# Designing a minibinder for a DUF4189 protein

The target is a DUF4189 domain-containing protein from Methylococcaceae.

Target sequence: MKLKLHGLVLSLAFFSGTVMATEYIYRDLMANTLPSPGCSTQAEASAAAAKPYNIKNYSKKFCQTQGYGWHVEAVKDKGKVVCNSCGNNSGNTQCHLEDVVVTCKRIKPGSVGMLPGKS

Starting minibinder: GVSEKLEQVFMLIYFIDNNIGDELEDNEDLAKELDEIIEEALEKLDEGSREALREARRILRRLLRLFRKYGFSSEFINSAKSAISILSEVLQ

Predicted complex (target, then binder):
Amino acid sequence: MKLKLHGLVLSLAFFSGTVMATEYIYRDLMANTLPSPGCSTQAEASAAAAKPYNIKNYSKKFCQTQGYGWHVEAVKDKGKVVCNSCGNNSGNTQCHLEDVVVTCKRIKPGSVGMLPGKS
Amino acid sequence: GVSEKLEQVFMLIYFIDNNIGDELEDNEDLAKELDEIIEEALEKLDEGSREALREARRILRRLLRLFRKYGFSSEFINSAKSAISILSEVLQ
Repeated sequence: MKLKLHGLVLSLAFFSGTVMATEYIYRDLMANTLPSPGCSTQAEASAAAAKPYNIKNYSKKFCQTQGYGWHVEAVKDKGKVVCNSCGNNSGNTQCHLEDVVVTCKRIKPGSVGMLPGKS
Repeated sequence: GVSEKLEQVFMLIYFIDNNIGDELEDNEDLAKELDEIIEEALEKLDEGSREALREARRILRRLLRLFRKYGFSSEFINSAKSAISILSEVLQ
């Protein structure tokens, strides 16, 4: 019992030396990507939609819809590939991702770590 | 104040990060390089010490040089220039 109390006191003392850390606000969003403008085989279109950089770029755009300063923390769910015919009778398709889940974050206003001498 | 200025620097870098992908169409190597540079700058800003802020400014100058080299639109160049200028004010 007394060891727990001493540990708590030490934690409080160390905690006071680290109060300048930047704080964040978080939101989860679910959204769909858009198909590429070109048409290709289903295998090629599916691979393009699921490309890691395509997911990353759309995730950034999803978070930007929440307002200035919102950006990506993590992709929680990469969603599923959905493909549709291009309608040009070539058997070609366009694909996109549906139900991508992204955790977005922004700086909590006024929370950025301060340099000594503020005011 | 200083905190408000640093927040503006974060916001400018987030604007760059959120929109740079549109300029990079199919250039994955450059996209990776820019992502790493941006992440490094944000990491130094999160550290927040005077020396970390000097390093962040040096990283942003490197980012600006790449934007000019590859002909990025004025919104990216101006955002990087603004971030560097604000950091220079804080570091005076």

Every structure and binding effect described here is a computed prediction, and none has been measured.

## Along the binder's first helix

What happens to binding with proline in place of the binder's Glu7, which forms a salt bridge with the target's Arg106? Predicted binding falls far below that of the parent, meaning the best design so far. The mutant has no reliable pose on the target. Proline lacks the backbone NH that a helix needs for hydrogen bonding, so it probably distorts the helix as well as removing the charge.

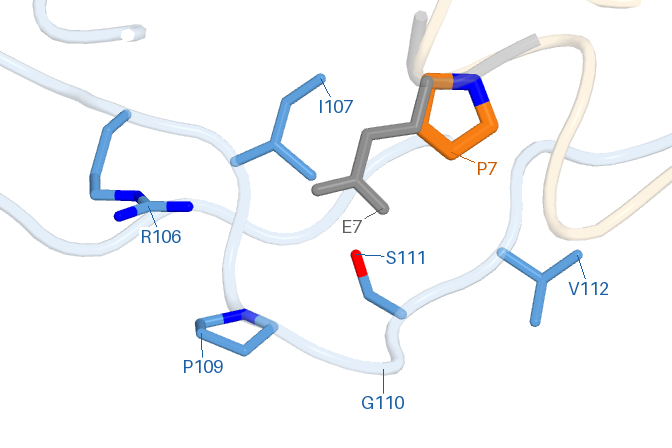
Proline in place of Glu7 near the target's Arg106 and Val112, with the old side chain gray, the new one orange and target residues blue. Here and below, any dashes link polar atoms that lie close in one sampled model; the text goes by what most predictions agree on, which may be fewer bonds.

Could serine in place of Gly21, which grazes the target's Asn57, cost the binder some grip? No, the predicted grip stays about as before. Serine rests against Asn57, so there seems to be room for a small side chain but little reward.

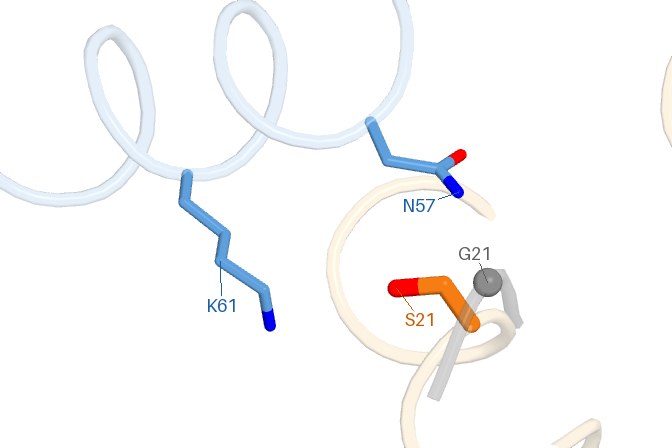
Serine in place of Gly21, with the target's Asn57 and Lys61.

Does alanine in place of Glu7, the partner of the target's Arg106, weaken binding? Yes, it is predicted to. Alanine touches the target's Val112, and the binder's Asp17 and Asp46 gain contacts with the target's His71 and Tyr24. Since alanine suits a helix, losing the glutamate itself is the likely cost, with proline having added a backbone problem.

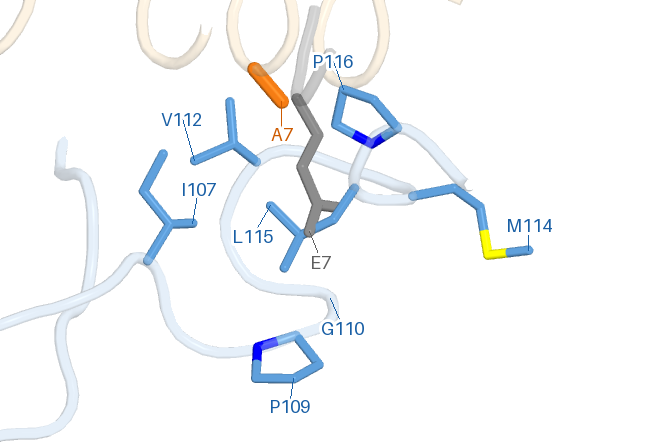
Alanine in place of Glu7, with the target's Ile107 and Val112.

Suppose the parent acquires arginine in place of Ser3, which hydrogen bonds to the backbone of the target's Val112: which way would binding move? Probably nowhere, by the prediction. Arginine only brushes the target's Gly110 and Val112, suggesting that the hydrogen bond is dispensable.

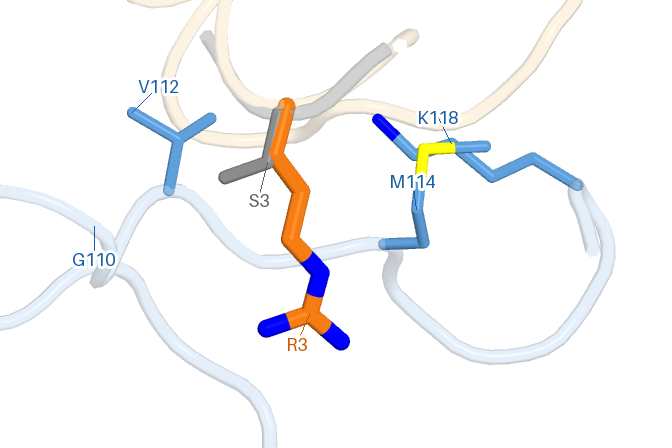
Arginine in place of Ser3, with the target's Gly110 and Val112.

Should the binder take isoleucine in place of Tyr14, which lies against the target's Gly69, His71 and Ile107? Yes, it boosts predicted binding, and this mutant becomes the parent. Isoleucine keeps Gly69 and His71 while giving up Ile107. A compact, branched side chain may fit this surface more comfortably than a long aromatic one.

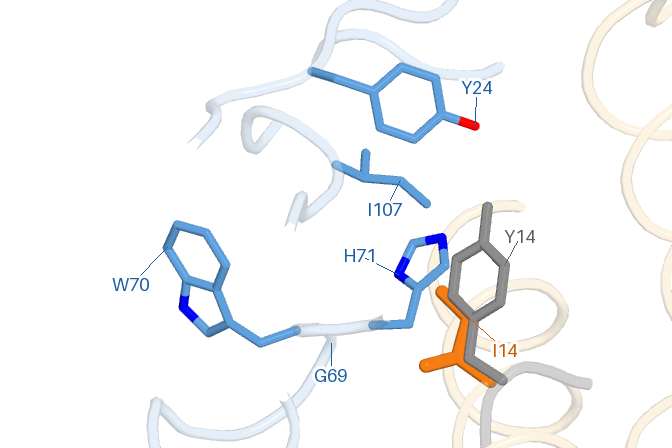
Isoleucine in place of Tyr14, with the target's Gly69, His71 and Ile107.

## Around the target's loop at Val112 and Leu115

Is the target held more firmly with alanine in place of Glu47, a second-helix binder residue that just reaches the target's Leu115? No, about as firmly in the model. Alanine makes no lasting contact, and the glutamate was probably contributing little.

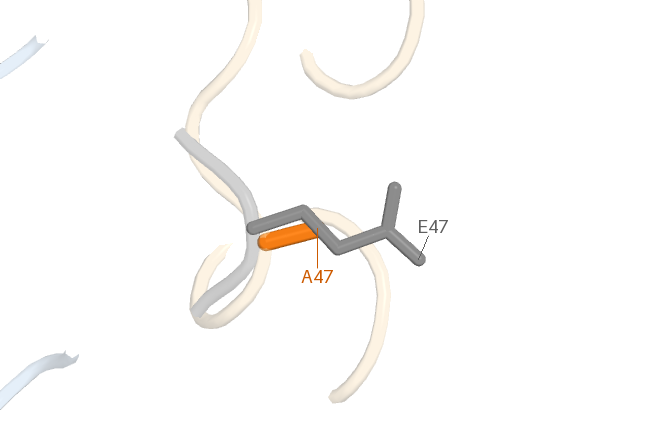
Alanine in place of Glu47, with no target residue near enough to draw.

What follows from glutamate in place of the binder's Ser3, with its hydrogen bond to the target's Val112 backbone? Predicted binding is essentially unaltered. Glutamate leans on Val112 without that bond, and the binder's Phe10 picks up the target's Thr22. Position 3 appears to accept either charge.

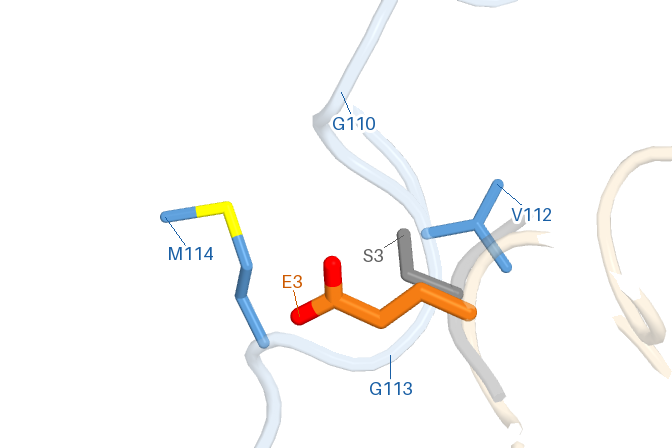
Glutamate in place of Ser3, with the target's Val112 and Met114.

Could glutamine in place of Leu53, a third-helix binder residue with no consistent target contact, loosen the grip? No, the computed grip holds. Glutamine finds no steady partner either, which probably explains why the added polarity matters so little.

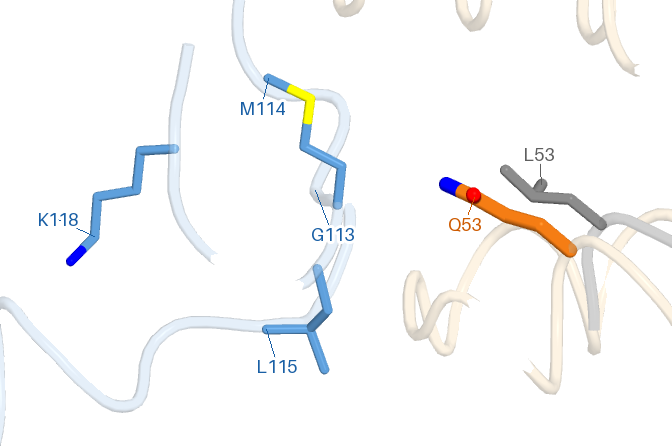
Glutamine in place of Leu53, with the target's Met114 and Leu115.

## Across the face from His71 to Leu115

Does leucine in place of the binder's Ile14, which sits on the target's Gly69 and His71, weaken binding? Yes, according to the prediction. Leucine retains His71 but loses Gly69. The two side chains are isomers, so shape is the likely issue: isoleucine branches nearer the backbone. Touching Gly69 cannot be the whole story, because tyrosine did that too.

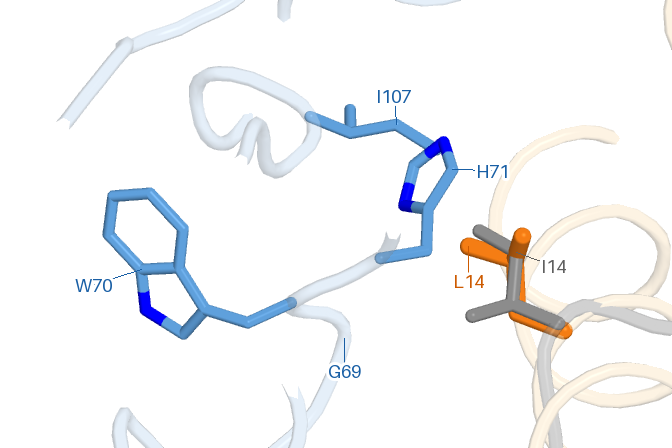
Leucine in place of Ile14, with the target's Gly69 and His71.

If the parent had phenylalanine in place of Leu6, which nestles against the target's Val112, where would binding go? Downward, the model suggests. The ring still meets Val112, but the binder's Ser3 loses its hydrogen bond. That bond proved expendable in the position 3 mutants, so its loss may be just a symptom of a bulky ring fitting poorly.

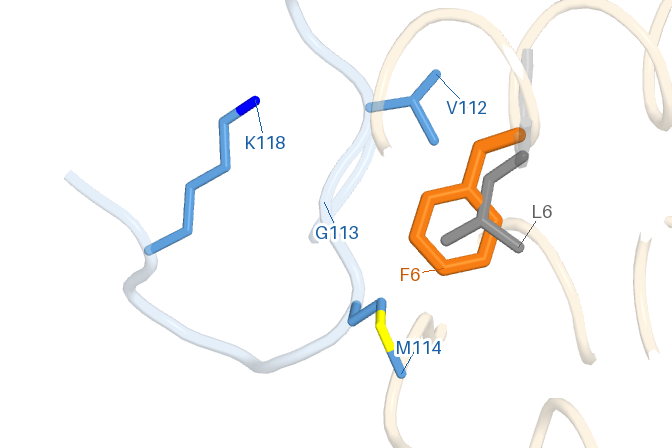
Phenylalanine in place of Leu6, with the target's Val112 and Met114.

Is it worth adopting glutamate in place of the binder's Asp17, which holds the target's Lys60 by a salt bridge and a backbone hydrogen bond? It is optional, as predicted binding hardly changes, and the parent keeps aspartate. Glutamate preserves the hydrogen bond but not the salt bridge, so that ion pair seems unnecessary.

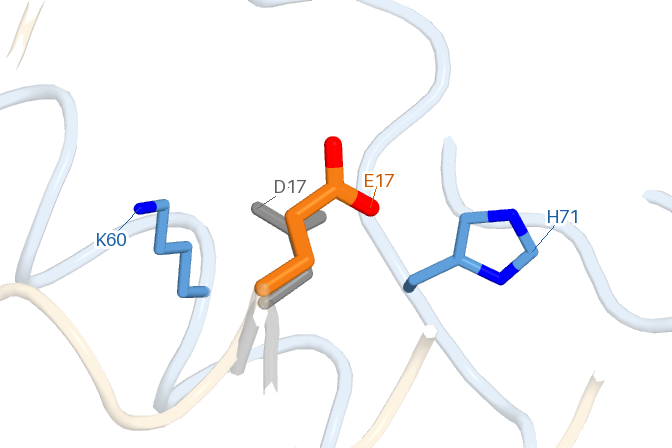
Glutamate in place of Asp17, with the target's Lys60 and His71.

Would aspartate in place of Leu6, the binder's hydrophobic contact with the target's Val112, hold the target more firmly? No, less firmly, as modelled. The pose shifts, and aspartate touches Val112 and the target's Met114, hydrogen bonding to the latter's backbone. The binder's Asp35 settles against the target's Lys56, while Ser3 again loses its bond. Placing a charge among nonpolar side chains probably costs more than the new contacts return.

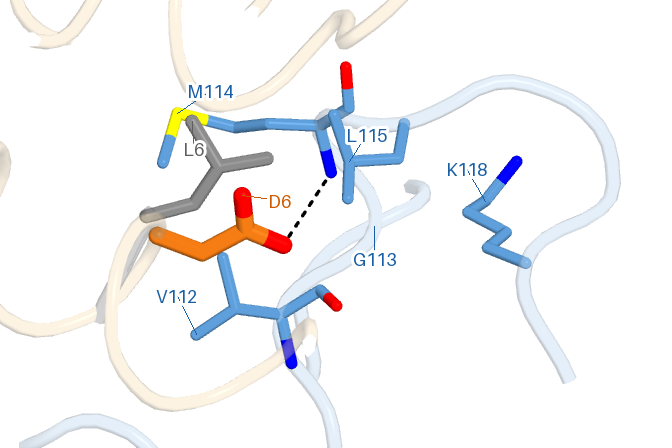
Aspartate in place of Leu6, with the target's Val112 and Met114.

What is the consequence of glutamine in place of the binder's Glu47, at the fringe of the target's Leu115? Computed binding stays much the same. Like alanine, glutamine has no stable contact, so the charge here appears unimportant.

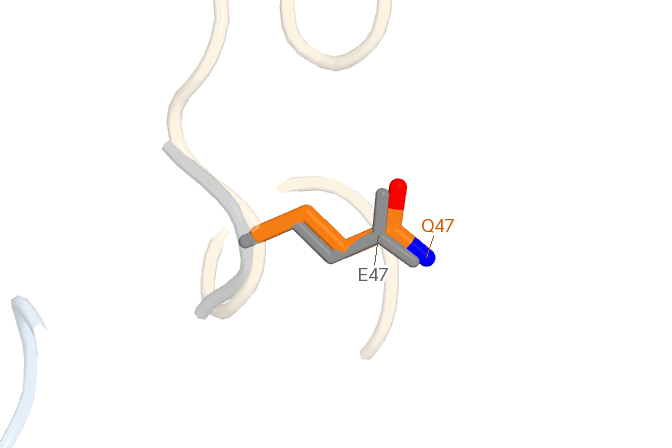
Glutamine in place of Glu47, with no target residue within drawing range.

The binder's Asn18 presses on the target's Gln64 and hydrogen bonds to the backbone of its Trp70, so could glutamate in place of Asn18 cost some grip? Yes, the predicted grip loosens greatly. Glutamate stays against Gln64 and gains a backbone hydrogen bond with it, but the Trp70 bond is gone. Asparagine's amide can both donate and accept hydrogen bonds, whereas the longer carboxylate only accepts. A mismatch in chemistry or reach is the likely cause.

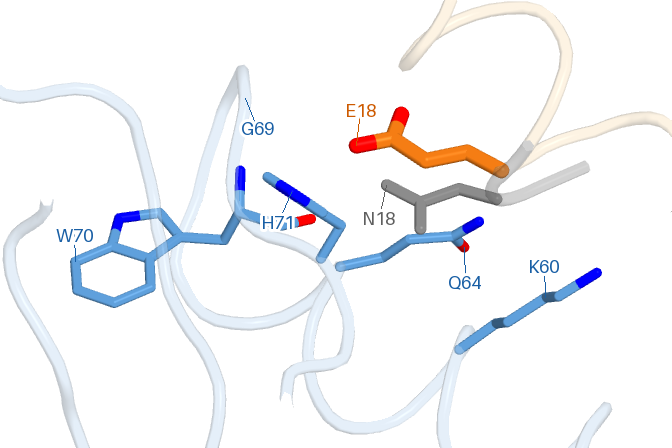
Glutamate in place of Asn18, with the target's Gln64 and Trp70.

Does lysine in place of Asp17, the binder's charged partner for the target's Lys60, weaken binding? Yes, the model says it does. The backbone hydrogen bond survives, and lysine lies along the target's His71. Glutamate lost the salt bridge without harm, so the more plausible trouble is a positive charge beside Lys60.

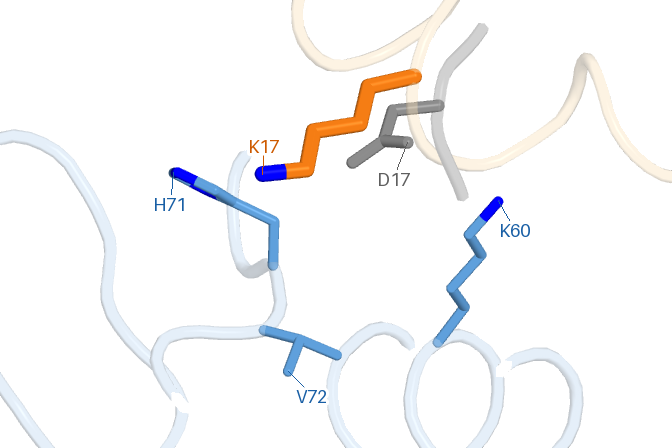
Lysine in place of Asp17, with the target's Lys60 and His71.

## At the target's Tyr53, Lys60 and Leu115

Which way would binding move with valine in place of Ala31, on the binder's second helix against the target's Tyr53? It is expected to stay flat. Valine also rests on Tyr53, and the binder's Phe10 gains the target's Thr22. The extra bulk seems to be accommodated without benefit.

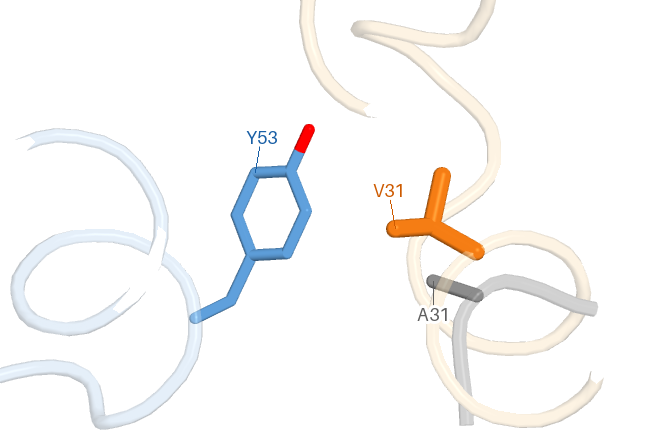
Valine in place of Ala31, with the target's Tyr53.

Should the binder take tyrosine in place of Asp17, with its salt bridge and backbone hydrogen bond to the target's Lys60? Yes, predicted binding improves, and this mutant, still carrying Ile14, becomes the parent. Tyrosine keeps the backbone bond and packs against both Lys60 and the target's His71. Elsewhere, the binder's Val2 meets the target's Met114, Phe10 meets Thr22, and Glu39 forms a salt bridge with Lys56. A neutral ring can plausibly cover the histidine and the hydrocarbon stem of Lys60 without the repulsion that lysine brought.

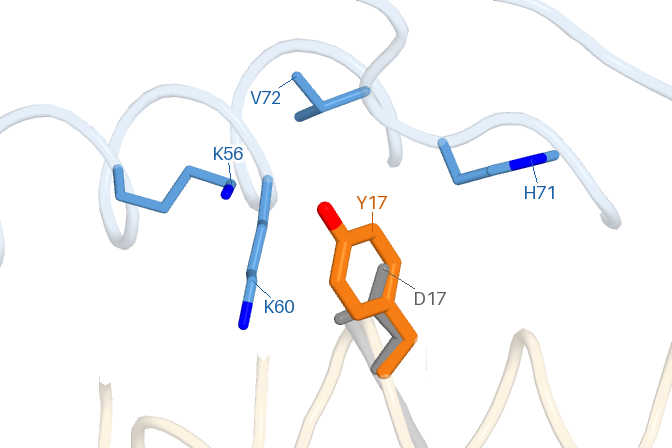
Tyrosine in place of Asp17, with the target's Lys60 and His71.

Does threonine in place of Ser49, a binder loop residue that skims the target's Leu115, give a firmer hold? No, the predicted hold is about equal. Threonine makes only glancing contact with the target's Leu115 and Pro116, and the binder's Val2 leaves Met114. Neither change seems central enough to matter.

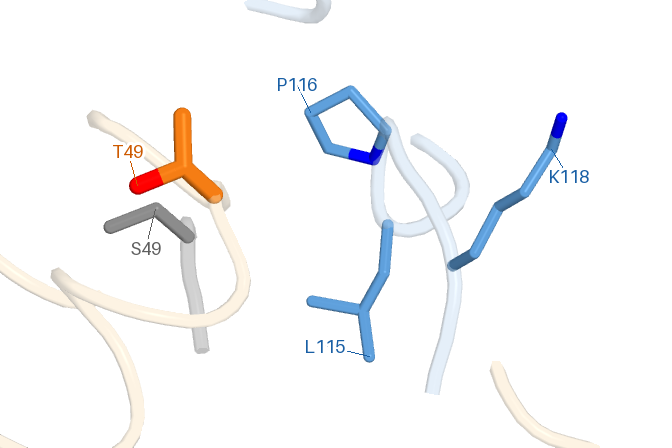
Threonine in place of Ser49, with the target's Leu115 and Pro116.

What comes of glycine in place of the binder's Ala31, which lies on the target's Tyr53? Modelled binding is roughly unchanged. Glycine hardly reaches Tyr53, but the binder's Asp35 now packs against it and may compensate.

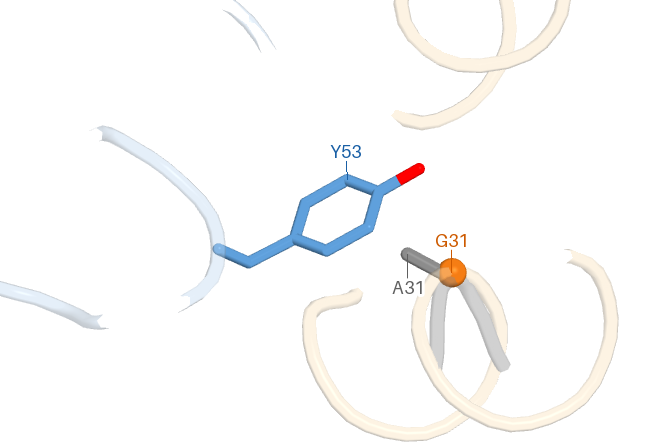
Glycine in place of Ala31, with the target's Tyr53.

## The interface as a whole

The best design carries isoleucine in place of Tyr14 and tyrosine in place of Asp17. It is predicted to bind far better than the starting design, with a confidently modelled interface.

Final minibinder: GVSEKLEQVFMLIIFIYNNIGDELEDNEDLAKELDEIIEEALEKLDEGSREALREARRILRRLLRLFRKYGFSSEFINSAKSAISILSEVLQ

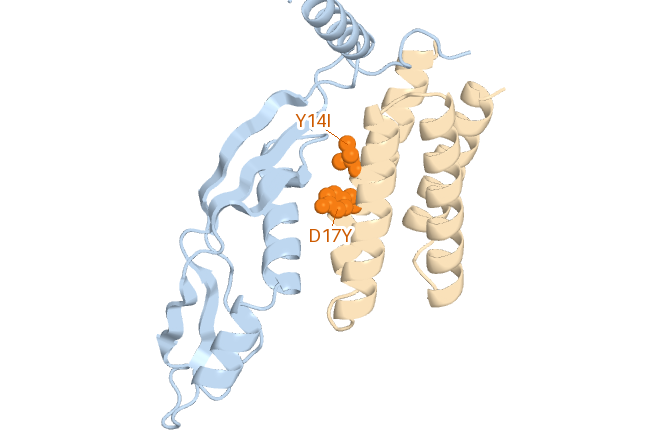
The final complex, with the target pale blue, the binder pale orange and the side chains that differ from the start as orange spheres.

The predictions favor a binder whose first helix carries the interface through well-fitted, mostly uncharged side chains. They favor isoleucine at position 14 on the target's Gly69 and His71, tyrosine at 17 across Lys60 and His71, asparagine at 18 for the Trp70 backbone, and leucine at 6 against Val112. Glutamate is preferred at 7, although in the final model it packs on Val112 and no longer pairs with Arg106.

The binder's Phe10 and Met11 add hydrophobic packing, while its Asp22, Glu28, Asp35 and Glu39 pair with target lysines, but none of these was mutated. Binder positions 3, 21, 31, 47, 49 and 53 tolerate the mutations tried without a clear predicted gain.

The predictions argue against proline or alanine at 7, phenylalanine or aspartate at 6, leucine at 14, lysine at 17 and glutamate at 18, with the heaviest penalties for proline at 7 and glutamate at 18.